Side-chain replacements in a nanobody against CheW

The target is the chemotaxis protein CheW from Gammaproteobacteria.

Target sequence: MDRRTYKGRQKEKKKVLRRSGKAPVLHCMLVPTEPEPLLLPTSVMAEVIDFQPPRPTEDAPPWLLGEVDWENRQVPVFSFGALINGTEVGDIPKRARIMILKSLTDSTRVPYLGLLMSDLPRPVQIEQSDLVETGDDKKSLGVFSHVRFEKENAIIPDMDRLAHLVTHATFGALPITRLDA

Starting nanobody (VHH), numbered sequentially along the chain: QVQLQESGGGLVQAGGSLRLSCATSTHVLELYPIAWFRQAPGKEREFVAVLNLGGGNTDYANSVKNRFTISRDNAKNTVYLQMNSLKPEDTAVYYCAAATGPRRGYRSSGYSNWGQGTQVTVSS

Predicted starting complex, target first:
């Protein structure tokens, strides 16, 4: 994890800051999910791990697959496509991976989230001026914006909203009745 | 805890309209897709409509498309089924249910936390 074993991450932070000249570039990952890949800054990723079948949570919504063990933690794993489309998660692809994401909100009791991916993520470097918003004004749950760059369509997810949803689904939004039992 | 309660059923003449309500416990609409199913006597539960978590993400059985509309009111924690142009074939007990588990589909086996049901009877 601390060795930066992700593809395309060797010395990228140092090189980009000193060589970008006038316009800085964003170090991001294209994350293969449905319906379109997610565009995430590299800084929110903790690790990419091989798929492990999550342990299901009783009465969980379909988009919350369960928990996996990672670094002595129980990390909840979710499907972005199932969340925003409300569809079933379908069969797990042979090349599926889990991306461990940092939850950056102070209010969450879930410090890490697991994101189901259909394959390995792909690093990209993007100038902000090259991103074009392509979605309508209606915000979908968990989507910050739809964007296009270099003829690729992608979704920038609302990470704070996703962390909130995963936390509430994992802990049942603290309906006190279950905790008191 | 997910709790659902249907209301608004009744007797209506063919061609009429009826609005069903599904009251949900706190946070249910934030976390779960909610669907309406119906069951006529001697038949299996049949999918009617689903309201997915994203705004405007709805789906309908072909038999009710363009006649029924599913919607929600987040402030009231309630899902609605507006049923227009009712036919005798729409006579059934109507249930709302939350989608649960790693697979759900449109079959009733992918839903849990069912409400008690509300009877809709459409006279010819």
């Amino acid at each position: 994890m601390d060795r930066r074993t992700y593809k395309g991450r060797q010395k990228e932070k140092k090189k980009v800051l000193r060589r970008s000249g006038k316009a800085p570039v964003l170090h991001c990952m294209l994350v293969p999910t449905e319906p379109e890949p997610l565009l995430l800054p590299t800084s929110v990723m903790a690790e990419v791990i091989d798929f492990q079948p999550p342990r299901p949570t009783e009465d969980a919504p379909p988009w919350l697959l369960g928990e996996v063990d990672w670094e002595n933690r129980q990390v909840p794993v979710f499907s972005f496509g199932a969340l925003i489309n409300g569809t079933e998660v379908g069969d797990i692809p042979k090349r599926a991976r889990i991306m461990i994401l940092k939850s950056l909100t102070d209010s969450t009791r879930v410090p890490y989230l697991g994101l189901l991916m259909s394959d390995l993520p792909r690093p990209v470097q993007i100038e902000q001026s090259d991103l074009v918003e392509t979605g309508d004004d209606k915000k979908s749950l968990g989507v910050f914006s739809h964007v296009r760059f270099e003829k690729e369509n992608a979704i920038i997810p609302d990470m704070d909203r996703l962390a909130h949803l995963v936390t509430h689904a994992t802990f049942g939004a603290l309906p006190i009745t279950r905790l008191d039992a | 805890q997910v709790q659902l309660q249907e209301s608004g059923g009744g007797l209506v003449q063919a061609g009429g309209s009826l609005r069903l309500s599904c009251a949900t416990s706190t946070h249910v609409l934030e976390l779960y897709p909610i669907a309406w199913f119906r069951q006529a006597p001697g038949k299996e539960r049949e999918f009617v409509a689903v309201l997915n978590l994203g705004g405007g993400n709805t789906d309908y059985a072909n038999s009710v498309k363009n006649r029924f509309t599913i919607s929600r009111d987040n402030a009231k924690n309630t899902v609605y089924l507006q049923m227009n142009s009712l036919k005798p074939e729409d006579t059934a007990v109507y249930y709302c249910a939350a989608a649960t588990g790693p697979r759900r589909g449109y079959r009733s086996s992918g839903y849990s936390n069912w409400g008690q049901g509300t009877q809709v009877t459409v006279s010819s």

All structures and binding effects here are computed estimates and would need confirming by experiment.

1. The A99F variant is predicted to perform worse against the target than the baseline, which is the starting nanobody. A99 in CDR3 rests against P62 in a target loop. Phenylalanine keeps that contact, but the binder shifts, and its R104 picks up target E88. The ring finds no new partner, so its bulk probably just disturbs the fit. A99 stays.

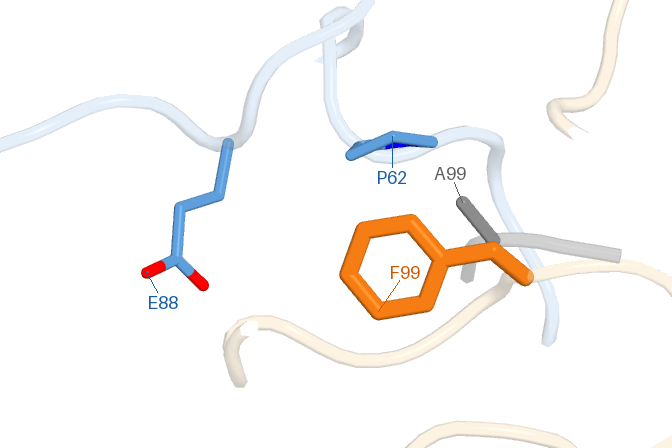
A99F near target P62 and E88, with the old side chain in gray, the new one in orange and target residues in blue. Throughout, dashed lines are the polar contacts of just the one model drawn; the text goes by what most predictions agree on, which may be fewer bonds.

2. If S112A is introduced, predicted binding stays about the same. This CDR3 serine only grazes target D59, and after the binder repositions, the alanine only grazes target I176. The hydroxyl seems to contribute little, and the baseline is unchanged.

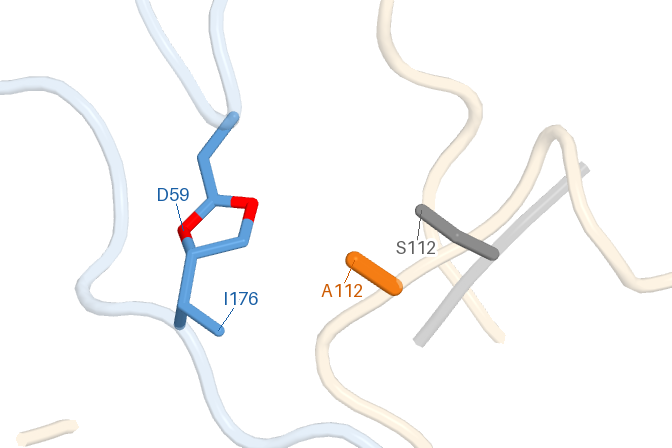
S112A with target D59 and I176.

3. The E30Q form is predicted to perform far worse than the baseline. E30 in CDR1 makes a salt bridge with R161 and lies against L165, both on a target helix. With glutamine, the complex cannot be modelled reliably. The two side chains are nearly the same size, which points to the lost negative charge as the cause. E30 stays.

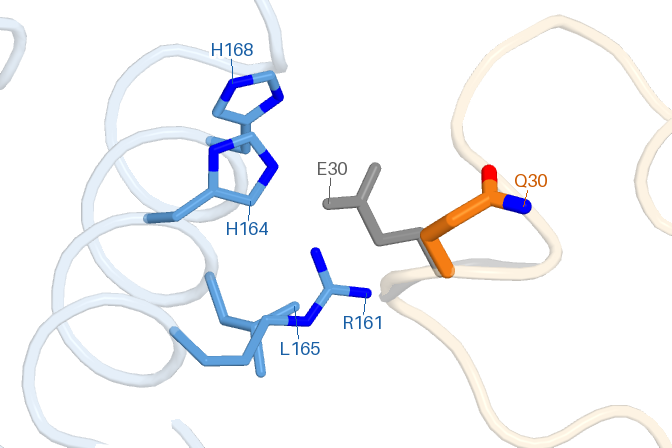
The E30Q variant laid onto the earlier design's pose, with target R161, H164, L165 and H168.

4. A99W appears detrimental to predicted binding. Tryptophan keeps alanine's contact with target P62 and also reaches target T87 and E88, while binder Q3 meets target L179. However, the binder moves, and its R104 loses a hydrogen bond to the backbone of target G86. As in step 1, a large ring seems to cost more in fit than it earns in contact, and it is dropped.

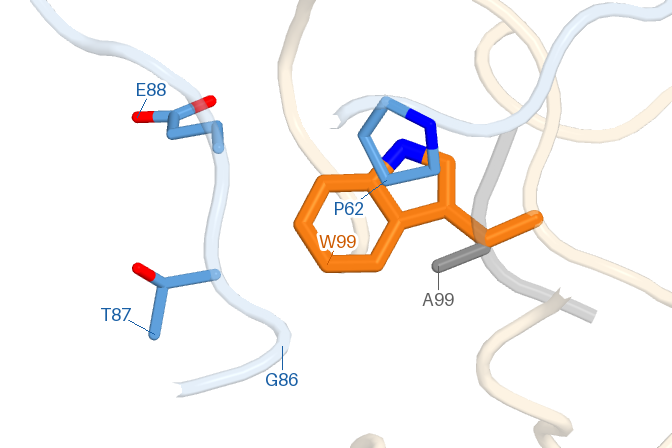
A99W with target P62, G86, T87 and E88.

5. Relative to the baseline, Y111S makes the predicted interaction stronger. Neither residue at this CDR3 position touches the target consistently, so the effect is probably indirect. The binder settles differently, bringing its P102 against target L65 and giving up the bond from its R104 to the target G86 backbone. Removing the ring may let CDR3 sit more comfortably. Y111S joins the baseline.

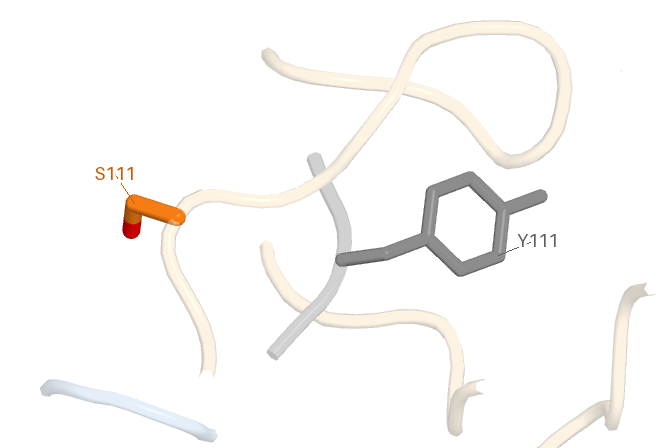
Y111S, with the old binder laid onto the new pose and no target residue close enough to be drawn.

6. P33S renders the binder far less potent in the prediction. P33 in CDR1 sits against target P62, one proline ring against another, and the serine version yields no trustworthy binding geometry. Serine likely sacrifices both the nonpolar contact and the backbone rigidity that proline supplies. P33 is retained.

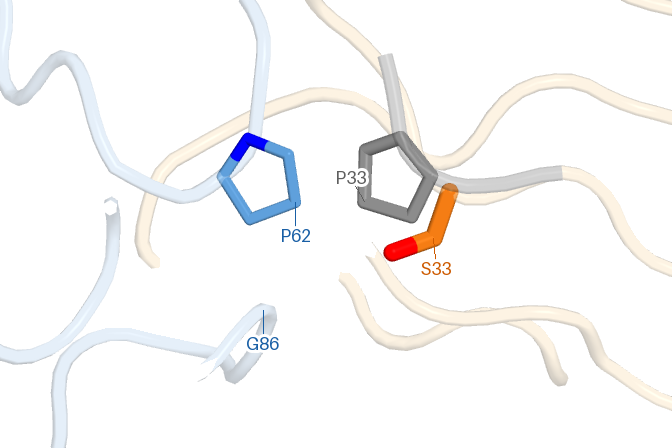
P33S with target P62 and G86.

7. The Y32R variant is expected to perform far worse than the baseline. Y32 in CDR1 hydrogen-bonds to the backbone of target D59 and lies against target P61 and I176. The arginine variant cannot be placed with confidence. A positive charge might look attractive near an aspartate, but the existing bond is to its backbone, and a flexible charged chain is probably a poor substitute for the ring. Y32 stays.

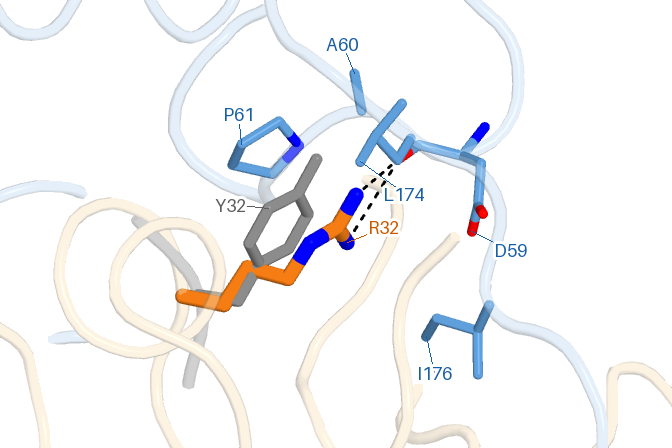
Y32R with target D59, A60, P61, L174 and I176.

8. With A99I, computed binding stays about the same. Isoleucine touches target P62 just as alanine does. Elsewhere, binder Q3 reaches target L179 and binder N113 bonds to the target I176 backbone, while binder N57 loses its bond to the target N85 backbone. Position 99 seems to tolerate a medium aliphatic group better than the rings tried on the earlier baseline, but with no clear gain, alanine remains.

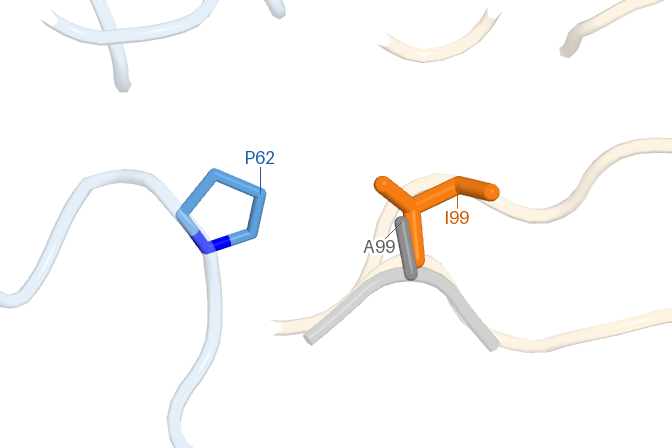
A99I with target P62.

9. The N57R form is predicted to perform on a par with the baseline. N57 in CDR2 hydrogen-bonds to the backbone of target N85, and arginine both bonds to that residue and lies against it. One polar contact with the same partner appears about as useful as another, so the replacement is not kept.

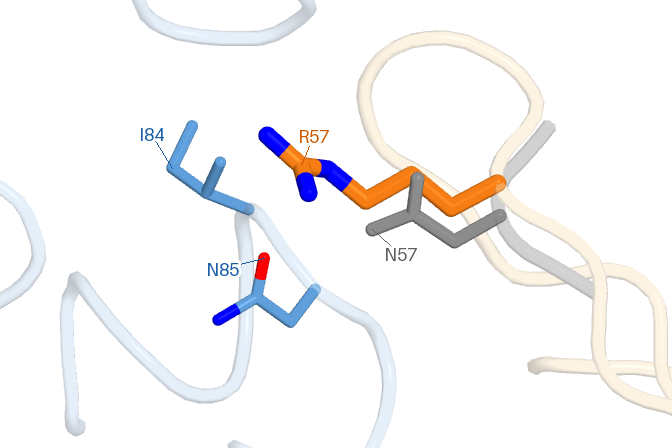
N57R with target I84 and N85.

10. R103G appears beneficial to predicted binding. The CDR3 arginine has no consistent partner on the target, whereas glycine makes backbone-to-backbone hydrogen bonds with target P62 and V89. Neighbouring binder P102 also gains target P56. Glycine can adopt backbone angles that are difficult for other residues, which plausibly lets the loop come close enough for this pairing. The baseline now carries Y111S and R103G.

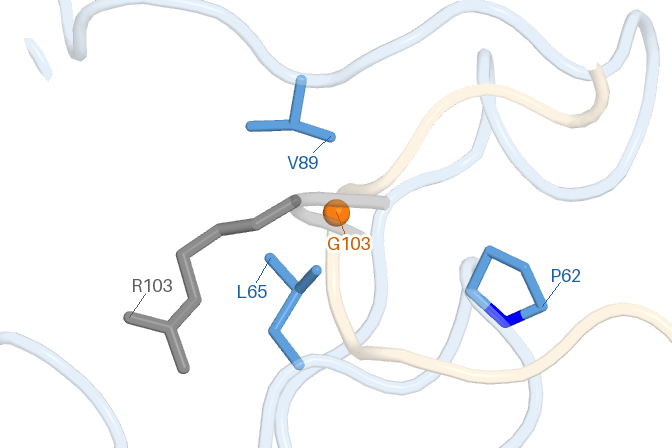
R103G, with the old binder laid onto the new pose, beside target P62, L65 and V89.

11. Relative to the baseline, V28F makes the modelled interaction much weaker. V28 in CDR1 makes no lasting target contact, and phenylalanine adds one with target L174. The contacts do not explain the loss, though the larger side chain might strain the loop that carries binder E30 through P33. V28 stays.

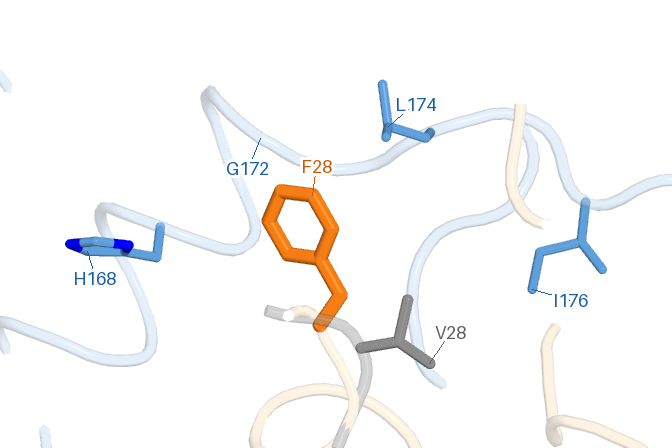
V28F with target H168, G172, L174 and I176.

12. P102L is predicted to render the binder far less potent. P102 in CDR3 touches target P56 and L65, and leucine keeps only L65. Binder G103 loses both backbone bonds, to target P62 and V89, and binder H27 loses contact with target G172. Proline's constrained backbone probably holds its glycine neighbour in position, so it is retained.

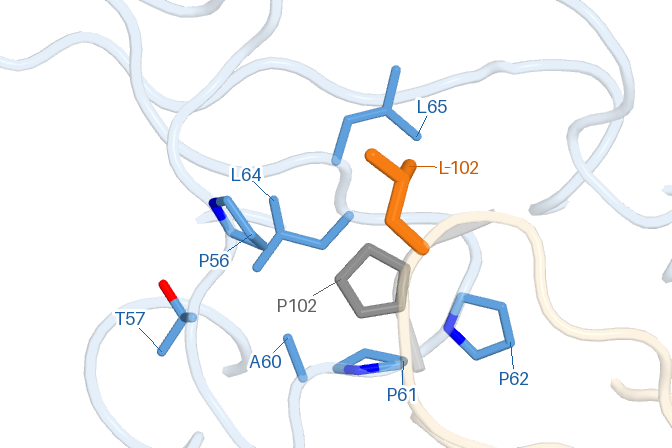
P102L with target P56, P61, P62, L65 and nearby residues.

13. The Y32S variant is predicted to perform far worse than the baseline, and its bound position is unreliable. Serine still has a hydroxyl, but is presumably too short to reach the target D59 backbone or cover target P61 and I176 as tyrosine does. Unlike step 7, this adds no charge, which suggests that losing the tyrosine is itself the problem. It is not adopted.

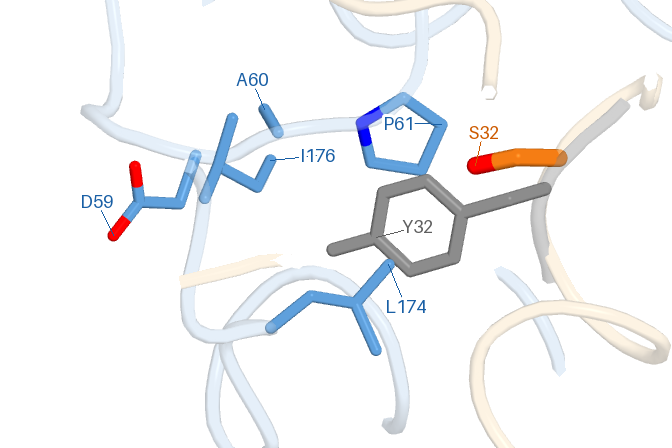
Y32S with target D59, A60, P61, L174 and I176.

14. If P102M is introduced, binding is expected to weaken. Like leucine, methionine holds target L65 and loses target P56. The binder also loses the backbone bonds from its G103 to target P62 and its V2 to target T177, plus its Y32 contact with target I176. The penalty is milder than in step 12, perhaps because the G103 bond to target V89 survives. Hydrophobicity alone seems insufficient, and proline stays.

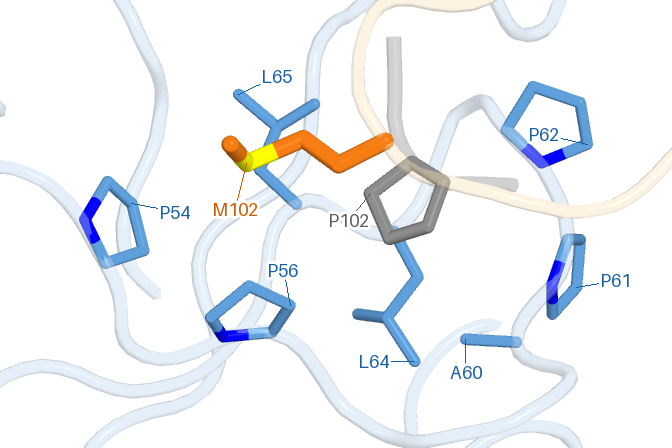
P102M with target P56, P61, P62, L65 and nearby residues.

15. The Y32K form performs far worse than the baseline in the prediction, again with no dependable model of the complex. Lysine has length and can donate hydrogen bonds, but offers no flat face for target P61 and I176. Together with arginine and serine, it suggests that this site wants a ring with a polar tip, positioned to meet the target D59 backbone. Y32 remains.

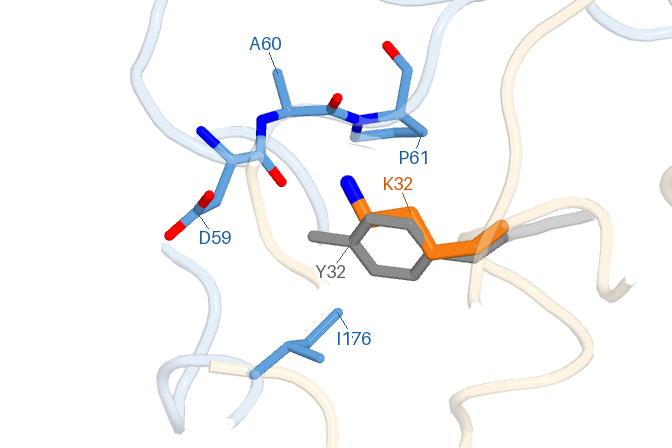
The Y32K variant laid onto the earlier design's pose, with target D59, A60, P61 and I176.

16. Y106L appears beneficial to computed binding. Both tyrosine and leucine at this CDR3 position lie against target G86. The difference is in CDR2, where binder N52 gains hydrogen bonds to the backbones of target L83 and I84. The smaller side chain may let N52 approach that helix while preserving the nonpolar contact. Y106L joins Y111S and R103G in the baseline.

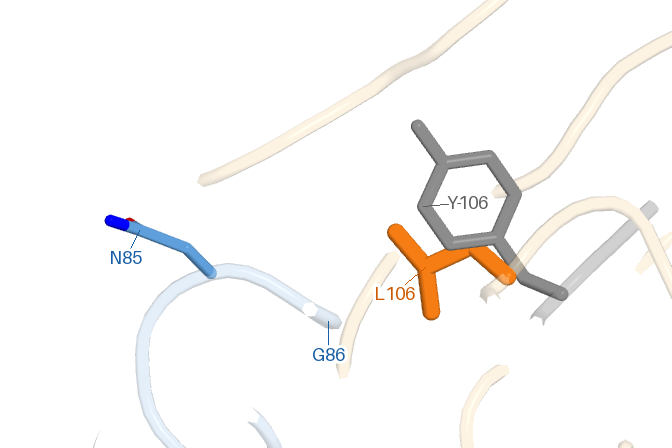
Y106L with target N85 and G86.

17. Relative to the baseline, G105L makes the predicted interaction much weaker. G105 in CDR3 just brushes target G86 and E88, and leucine finds no stable partner. The binder shifts, with its N52 meeting target G86 and its G103 backbone bonding to target E88. But N52 loses its bonds to target L83 and I84, and binder P102 leaves target L65. The loop likely needs glycine's small size or backbone freedom here, so G105 stays.

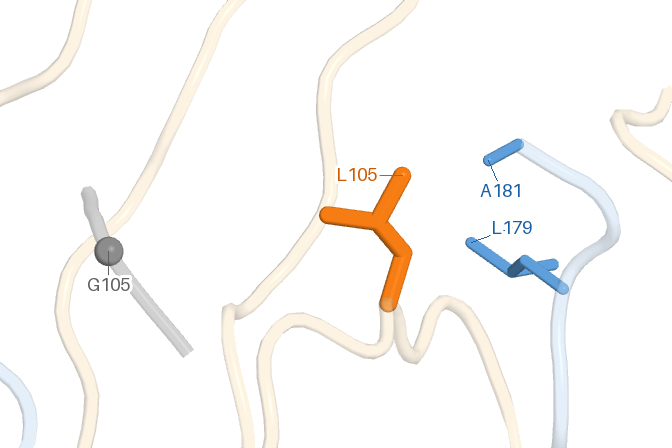
G105L, with the old binder laid onto the new pose, beside target L179 and A181.

The best design overall combines Y111S, R103G and Y106L. It is predicted to bind far better than the starting nanobody, and its interface is modelled with confidence.

Final sequence: QVQLQESGGGLVQAGGSLRLSCATSTHVLELYPIAWFRQAPGKEREFVAVLNLGGGNTDYANSVKNRFTISRDNAKNTVYLQMNSLKPEDTAVYYCAAATGPGRGLRSSGSSNWGQGTQVTVSS

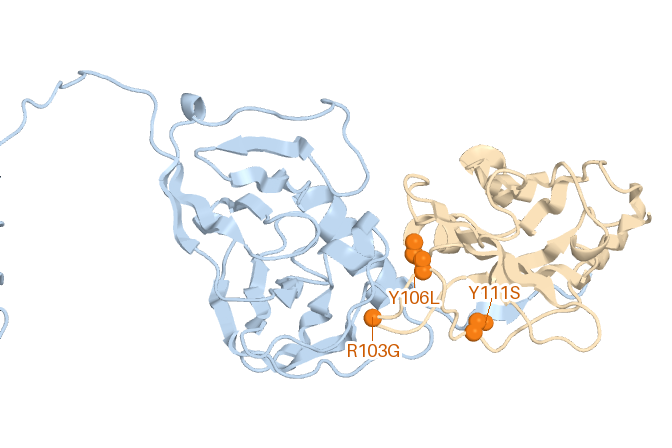
The whole final complex, with the target in pale blue, the binder in pale orange and side chains that differ from the start as orange spheres.

For this target, the predictions favor a close fit to the loop around its P61 and P62. In the binder's CDR1, that means tyrosine at 32, proline at 33 and an acid at 30, which in the final model hydrogen-bonds to target H164 instead of pairing with R161. Binder L31 and L53 contact target W63 and nearby nonpolar residues, and the binder's N-terminus pairs with the target strand at T177, though those positions are untested.

In CDR3, the predictions favor a rigid proline at 102 followed by glycine at 103, whose backbone bonds to target P62 and V89. They also favor glycine at 105, serine over tyrosine at 111, and leucine at 106, which accompanies the bonds from binder N52 to target L83 and I84. Binder positions 57 and 112 tolerate the replacements tried. Avoid aromatic bulk at 28 and 99, a large side chain at 105, neutralizing E30, and replacing Y32, P33 or P102. All the predicted gains come from smaller CDR3 side chains, apparently by letting neighbouring residues and backbone meet the target more closely.